The target is a YdhG-like domain-containing protein from Bdellovibrio bacteriovorus.

Target sequence: MSGKNAKVDAFIQSEKKWKEEVQLLRQIALDSGLSEDFKWSLPCYLHEDKNIAIIQNFKNSCALMFFQGSELKDSKKLLKSPGANSQSAKRFEFTSVADITKVKAAIRAYIKEAVKISEAEVKTQKKPAKMPALPAELKQALDKNKKLKAAFGKLTPGRQRLYLMHITSAKQAATRVSRVEKCIPRILQGLGLNDRP

Starting nanobody, numbered sequentially along the chain: QVQLQESGGGLVQAGGSLRLSCAASGSSISDADPTWYRQAPGKQREWVATMASDRTILYASSVEGRFTLSRDNAKNTVYLQMNSLKPEDTAVYYCNLFGSNGDYWGQGTQVTVSS

All structures and effects here are computed rather than measured, with each effect coming from a comparison of predicted interfaces.

## Trial 1: A52S and G99R

The short version for A52S with G99R: binding is predicted to be worse. In the starting design, A52 in CDR2 rests against the target's W40, while G99 in CDR3 makes no lasting contact. The variant cannot be placed reliably on the target. A polar hydroxyl may suit the tryptophan ring less than a methyl does, or arginine may restrict a loop that glycine leaves flexible. The starting design remains the running best.

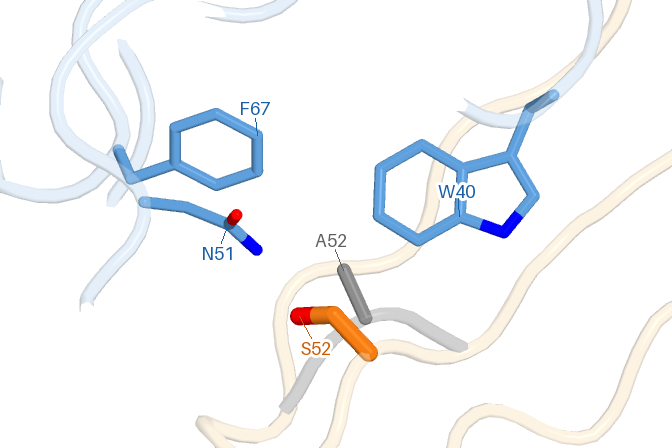
A52S laid onto the earlier pose, with the old side chain gray, the new one orange, and target residues W40, N51 and F67 blue. Throughout, dashed lines are the polar contacts of just the one model drawn; the description keeps to bonds found in a majority of the models.

## Trial 2: Y59K and F98L

Once Y59K and F98L are made, the predicted interaction with the target is undermined. Y59 in CDR2 hydrogen-bonds through its backbone to the target's Q56, and F98 in CDR3 has no consistent partner. Both substitutions remove an aromatic ring, but with no dependable pose for the variant, neither can be singled out. Both are dropped.

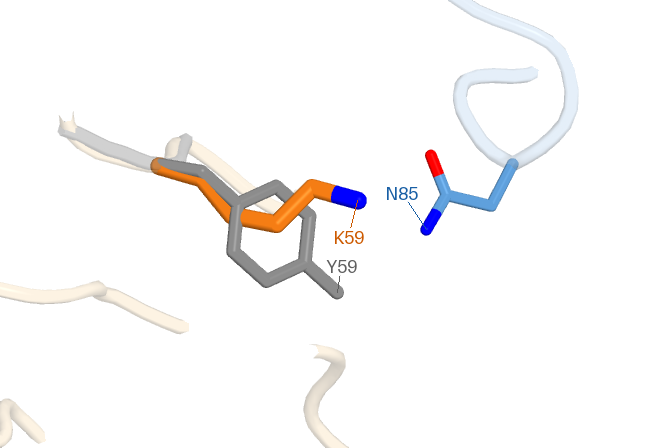
Y59K laid onto the earlier pose, with the target's N85.

## Trial 3: Y59K

With Y59K alone, the modelled hold of the binder on the target loosens. The pose is again uncertain, so this substitution is enough to do harm without F98L. The old contact does not explain why, since lysine has the same backbone to offer the target's Q56. Perhaps a flexible, positively charged chain fits here less well than a flat ring. Y59 stays.

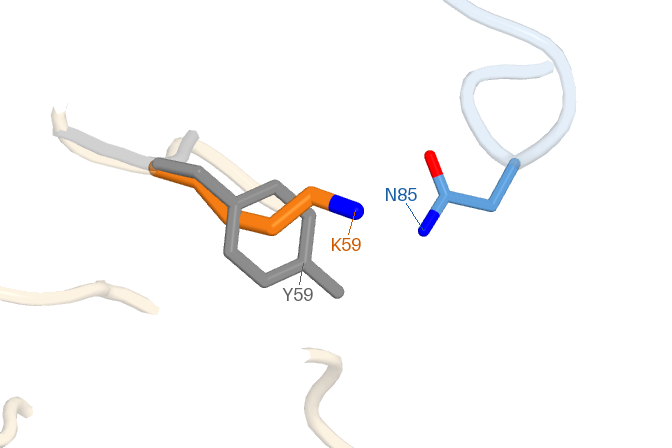
Y59K laid onto the earlier pose, beside target residue N85.

## Trial 4: G99Q and S100I

The G99Q and S100I variant is expected to bind the target worse. These CDR3 positions sit at the margin of the interface: G99 has no regular contact, and S100 only grazes the target's G158. No clear binding arrangement emerges after the change. Both substitutions tried at G99 accompany a decline, which could mean the loop needs glycine, though neither is tested alone. The running best is unchanged.

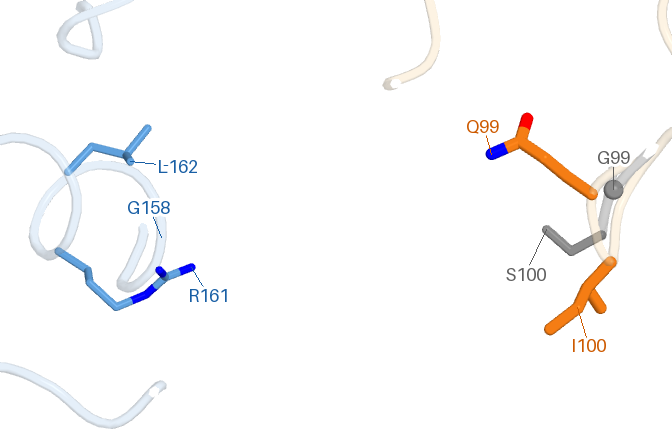
S100I and G99Q, with the target's G158, R161 and L162.

## Trial 5: T35Y and N101G

Relative to the running best, T35Y with N101G greatly weakens the predicted association. T35 in CDR1 lies just within reach of the target's W40, and N101 in CDR3 brushes L162 on a target helix. The variant has no trustworthy pose. A bulky tyrosine could crowd the tryptophan, although the glycine might also unsettle CDR3. Neither is kept.

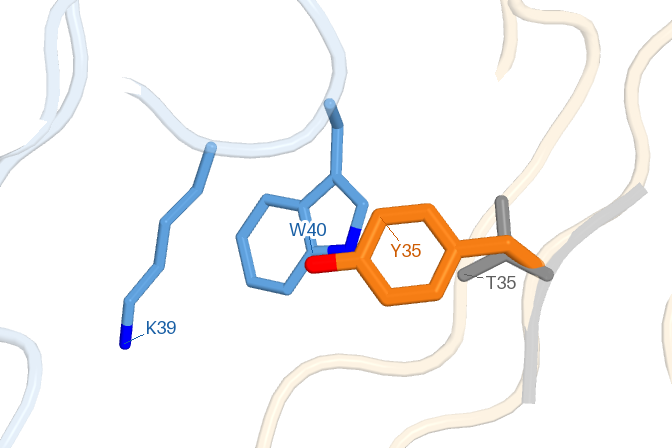
T35Y laid onto the earlier pose, with the target's K39 and W40.

## Trial 6: D33E and G102S

Carrying D33E and G102S, the binder is predicted to bind better than the running best. Position 33 in CDR1 lies against the target's W40 both before and after. In CDR3, a faint contact between G102 and the target's L162 gives way to an equally faint one between S102 and the target's N194, and the pose shifts.

Glutamate keeps the negative charge and adds a methylene, which may let it settle more comfortably beside the ring. The contacts change too little to establish that, or to divide the credit. The pair becomes the running best.

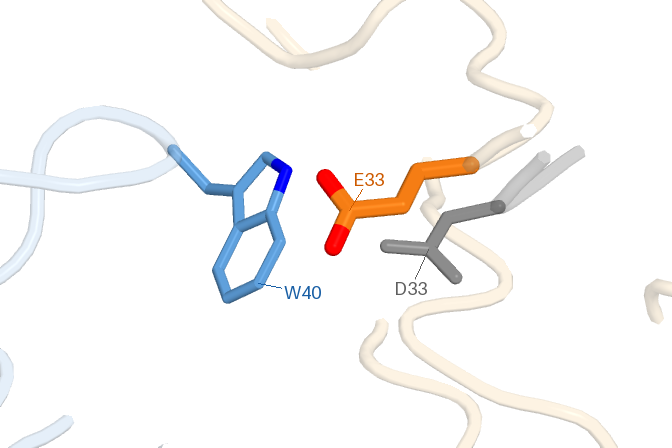
D33E beside the target's W40.

## Trial 7: I57T

The short version for I57T: likely no change in predicted binding. I57 in CDR2 makes only glancing contact with S86 in a target loop, whereas threonine hydrogen-bonds to the backbone of the neighboring N85. A new hydrogen bond need not be a net gain, because both partners give up water to form it, and that may be the case here. I57T is not carried forward.

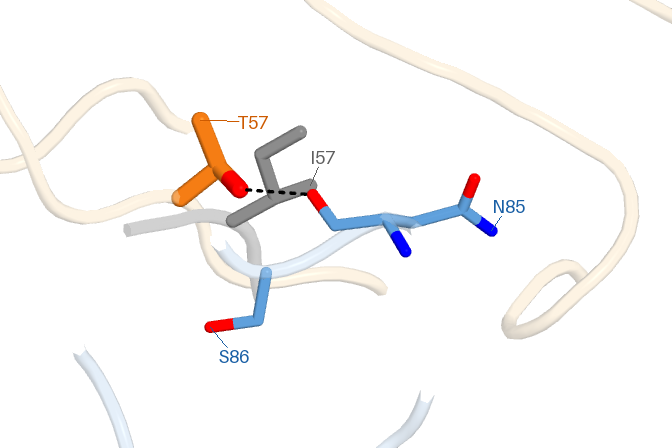
I57T with the target's N85 and S86.

## Trial 8: E33L and S102L

Once E33L and S102L are made, the modelled interaction is severely undermined. Leucines replace the CDR1 glutamate that leans on the target's W40 and the CDR3 serine that skims its N194, and the binder no longer finds a convincing position. Leucine might seem a natural partner for tryptophan, but position 33 may prefer an acid, or position 102 may lack room. The running best keeps E33 and S102.

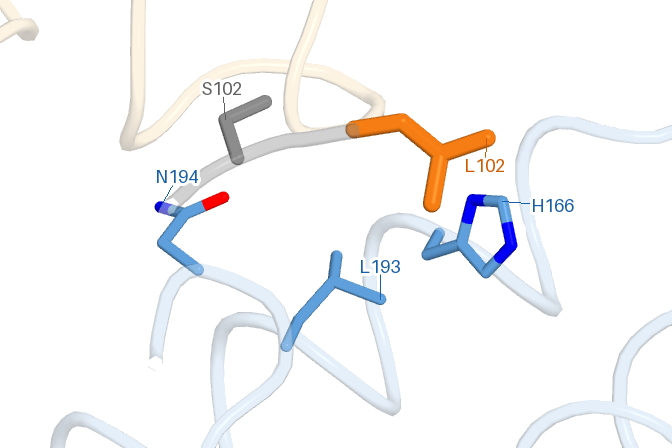
S102L laid onto the earlier pose, with the target's H166, L193 and N194.

## Trial 9: Y59H and F98Y

With Y59H and F98Y, the predicted hold on the target is essentially unchanged. H59 in CDR2 retains the backbone hydrogen bond to the target's Q56. In CDR3, F98 has a backbone hydrogen bond to the target's N194, whereas Y98 packs against that residue. The binder's T68 also gains contact with the target's N85.

Set beside Y59K, this suggests that position 59 tolerates another aromatic ring more readily than lysine, though F98Y could be masking a cost. The running best stays as it is.

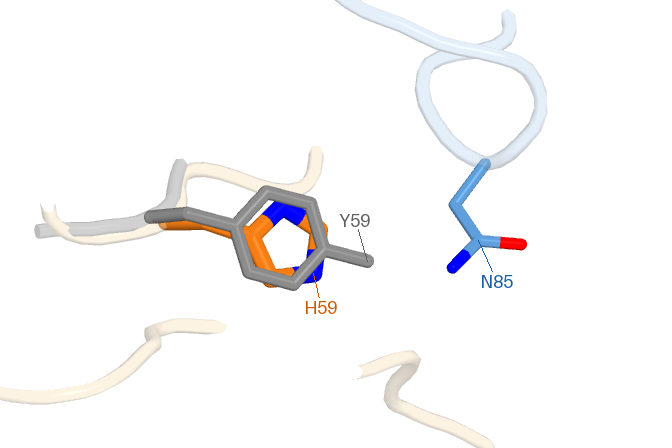
Y59H with the target's N85.

## Trial 10: T50Q and R55N

The T50Q and R55N variant probably binds the target far worse, according to the prediction. Both positions are in CDR2. T50 packs against the target's W40 and hydrogen-bonds to it, while R55 lightly contacts the target's E71, Q87 and S88 in the running best. The variant yields no credible pose.

Glutamine may be too long for the space beside W40. Asparagine, meanwhile, lacks the reach and charge for the salt bridges that R55 makes to the target's E71 and E121 in the starting design. Either could matter, and both are discarded.

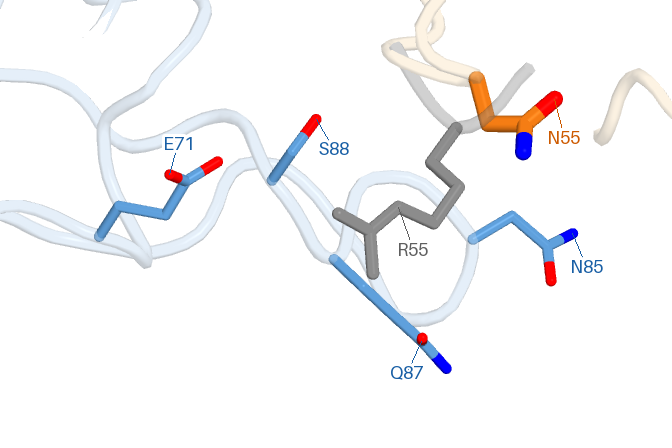
R55N laid onto the earlier pose, with the target's E71, N85, Q87 and S88.

## Trial 11: T56V

Relative to the running best, T56V strengthens the predicted association. T56 in CDR2 sits against the target's F67 and hydrogen-bonds to its S88. Valine gives up that bond, keeps the F67 contact and adds packing against the target's A89.

The two side chains have nearly the same shape, with a methyl in place of a hydroxyl, so this is a clean comparison. It suggests that nonpolar contact between F67 and A89 is worth more than the hydrogen bond. V56 joins the running best.

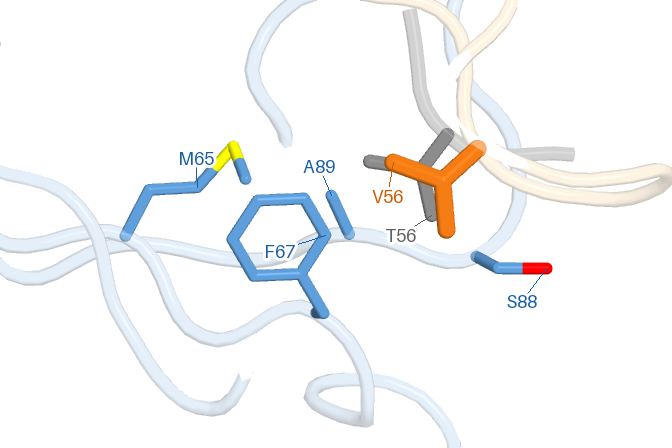
T56V with the target's M65, F67, S88 and A89.

## Trial 12: I57V and L58I

Carrying I57V and L58I, the binder is expected to bind better than the running best. In CDR2, position 57 keeps the backbone hydrogen bond it now has to the target's S86, and as valine it also packs against N85. L58 contacts the target's W40, M65 and F67, and isoleucine keeps all three while adding I54. The framework residue S61 gains hydrogen bonds to the target's Q56 and the backbone of its N57.

Isoleucine's branching may fill this hydrophobic patch more fully, and the smaller valine may let the target loop sit closer. Their contributions cannot be separated, and both are carried forward.

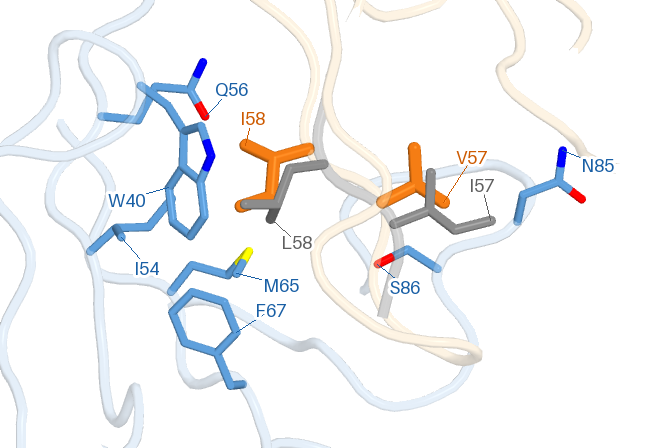
L58I and I57V with the target's W40, I54, Q56, M65, F67, N85 and S86.

## Trial 13: S53N and S102G

The short version for S53N with S102G: better binding is predicted. S53 in CDR2 has no stable contact, and asparagine just reaches the target's F67. Returning CDR3 position 102 to glycine removes its slight touch on the target's N194. The pose shifts, so that the binder's V57 now packs against the target's S86, and its Y59 against G83 and A84.

The benefit seems to come from CDR2 seating more closely on this target loop, though which substitution brings that about is unclear. This variant becomes the running best.

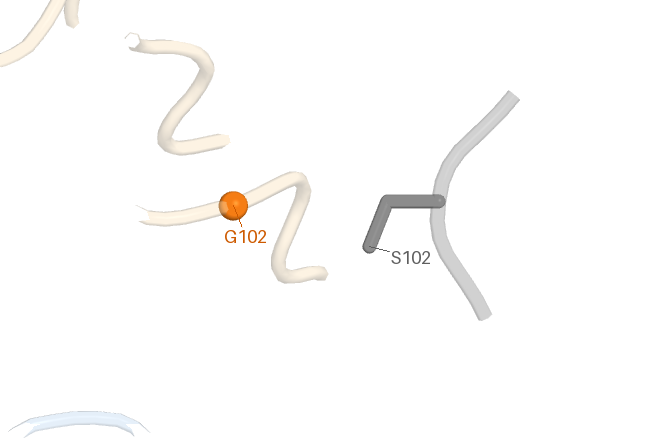
S102G, with the old binder laid onto the new pose and no target residue close enough to be drawn.

## Trial 14: V56S and V57I

Once V56S and V57I are made, the predicted interaction is badly undermined. In CDR2, S56 still touches the target's F67 and forms hydrogen bonds to that residue's backbone and to S88, but it loses valine's packing against A89. I57 only skims the target's S86 and A89, losing V57's packing on N85 and S86 and its backbone bond to S86.

The pose shifts, and the binder's R55 loses its backbone pairing with the target's Q87 and S88, along with its packing on S88. The binder's E33 gains a salt bridge to the target's K39, packing on W40 and a hydrogen bond to N51, but these do not compensate. The result fits the nonpolar preference inferred at position 56, although V57I may share the blame. Both valines stay.

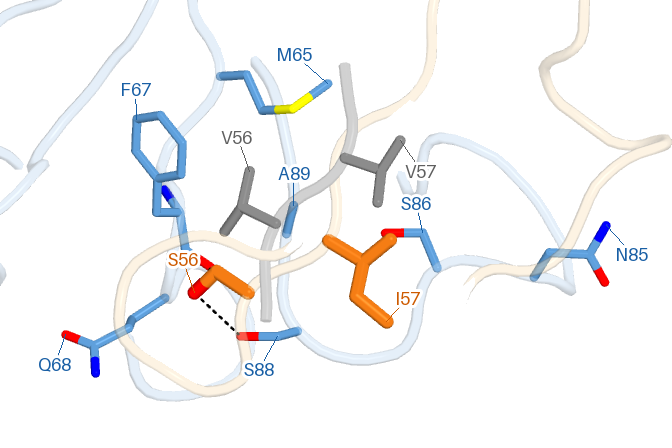
V56S and V57I with the target's M65, F67, Q68, N85, S86, S88 and A89.

## Trial 15: S28E and E33V

With S28E and E33V, the computed hold on the target loosens sharply. In CDR1, S28 has no persistent contact and E33 by now only brushes the target's W40, so the old contacts do little to explain why the variant lacks a reliable pose. Both hydrophobic replacements of E33 coincide with a large decline, hinting that an acid helps there, but each comes with a second substitution. This pair is not kept.

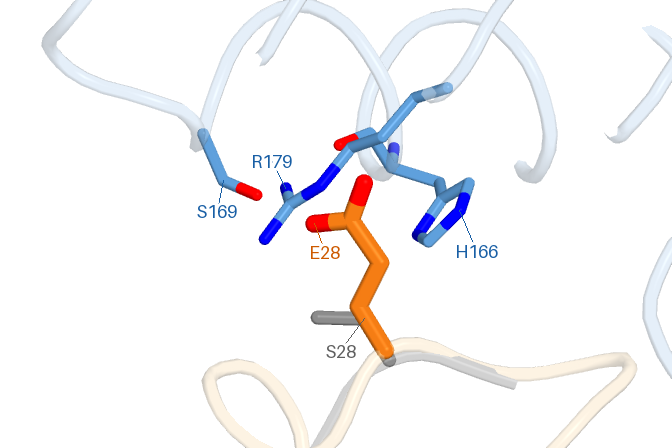
S28E laid onto the earlier pose, with the target's H166, S169 and R179.

## The overall best design

The best design is the one from trial 13, carrying D33E, S53N, T56V, I57V and L58I. It is predicted to bind far better than the starting design, and its interface is modelled with confidence.

Final sequence: QVQLQESGGGLVQAGGSLRLSCAASGSSISDAEPTWYRQAPGKQREWVATMANDRVVIYASSVEGRFTLSRDNAKNTVYLQMNSLKPEDTAVYYCNLFGSNGDYWGQGTQVTVSS

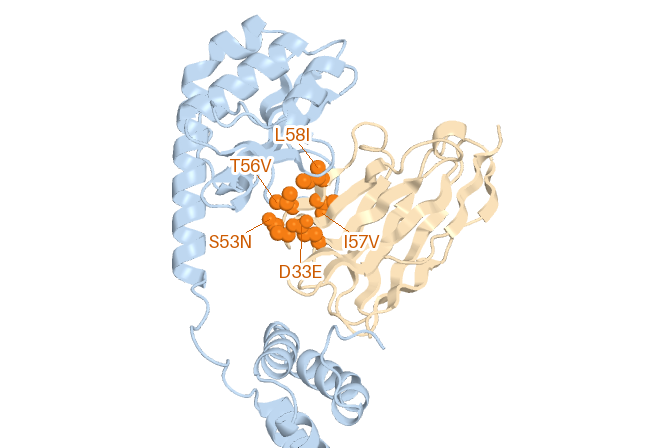
The whole final complex, with the target pale blue, the binder pale orange, and side chains that differ from the start as orange spheres.

## What this target wants from a binder

The predictions favor an interface carried by CDR2 and the nearby framework. Its center is the target's hydrophobic patch of W40, L42, I54, M65 and F67. The binder's W47, T50 and A52 gather around W40, while I58 spans the patch. A branched, nonpolar valine at binder position 56 fits against the target's F67 and A89, and is the one gain traced to a single substitution.

Along the target loop from G83 to A89, the predictions favor close packing and backbone hydrogen bonds, supplied by the binder's R55, V57, Y59 and L69. A compact side chain appears to suit position 57, and an aromatic ring position 59. Polar contacts complete the interface: R55 and E64 form salt bridges to the target's E71 and R91 respectively, and S61 hydrogen-bonds to its Q56 and N57.

The predictions disfavor lysine at binder position 59 and trading nonpolar packing for hydrogen bonds at 56. More tentatively, since the evidence comes from paired substitutions, they favor keeping an acid at 33, R55, and glycine at 99, and avoiding larger or more polar side chains at 35, 50 and 52, next to the target's W40.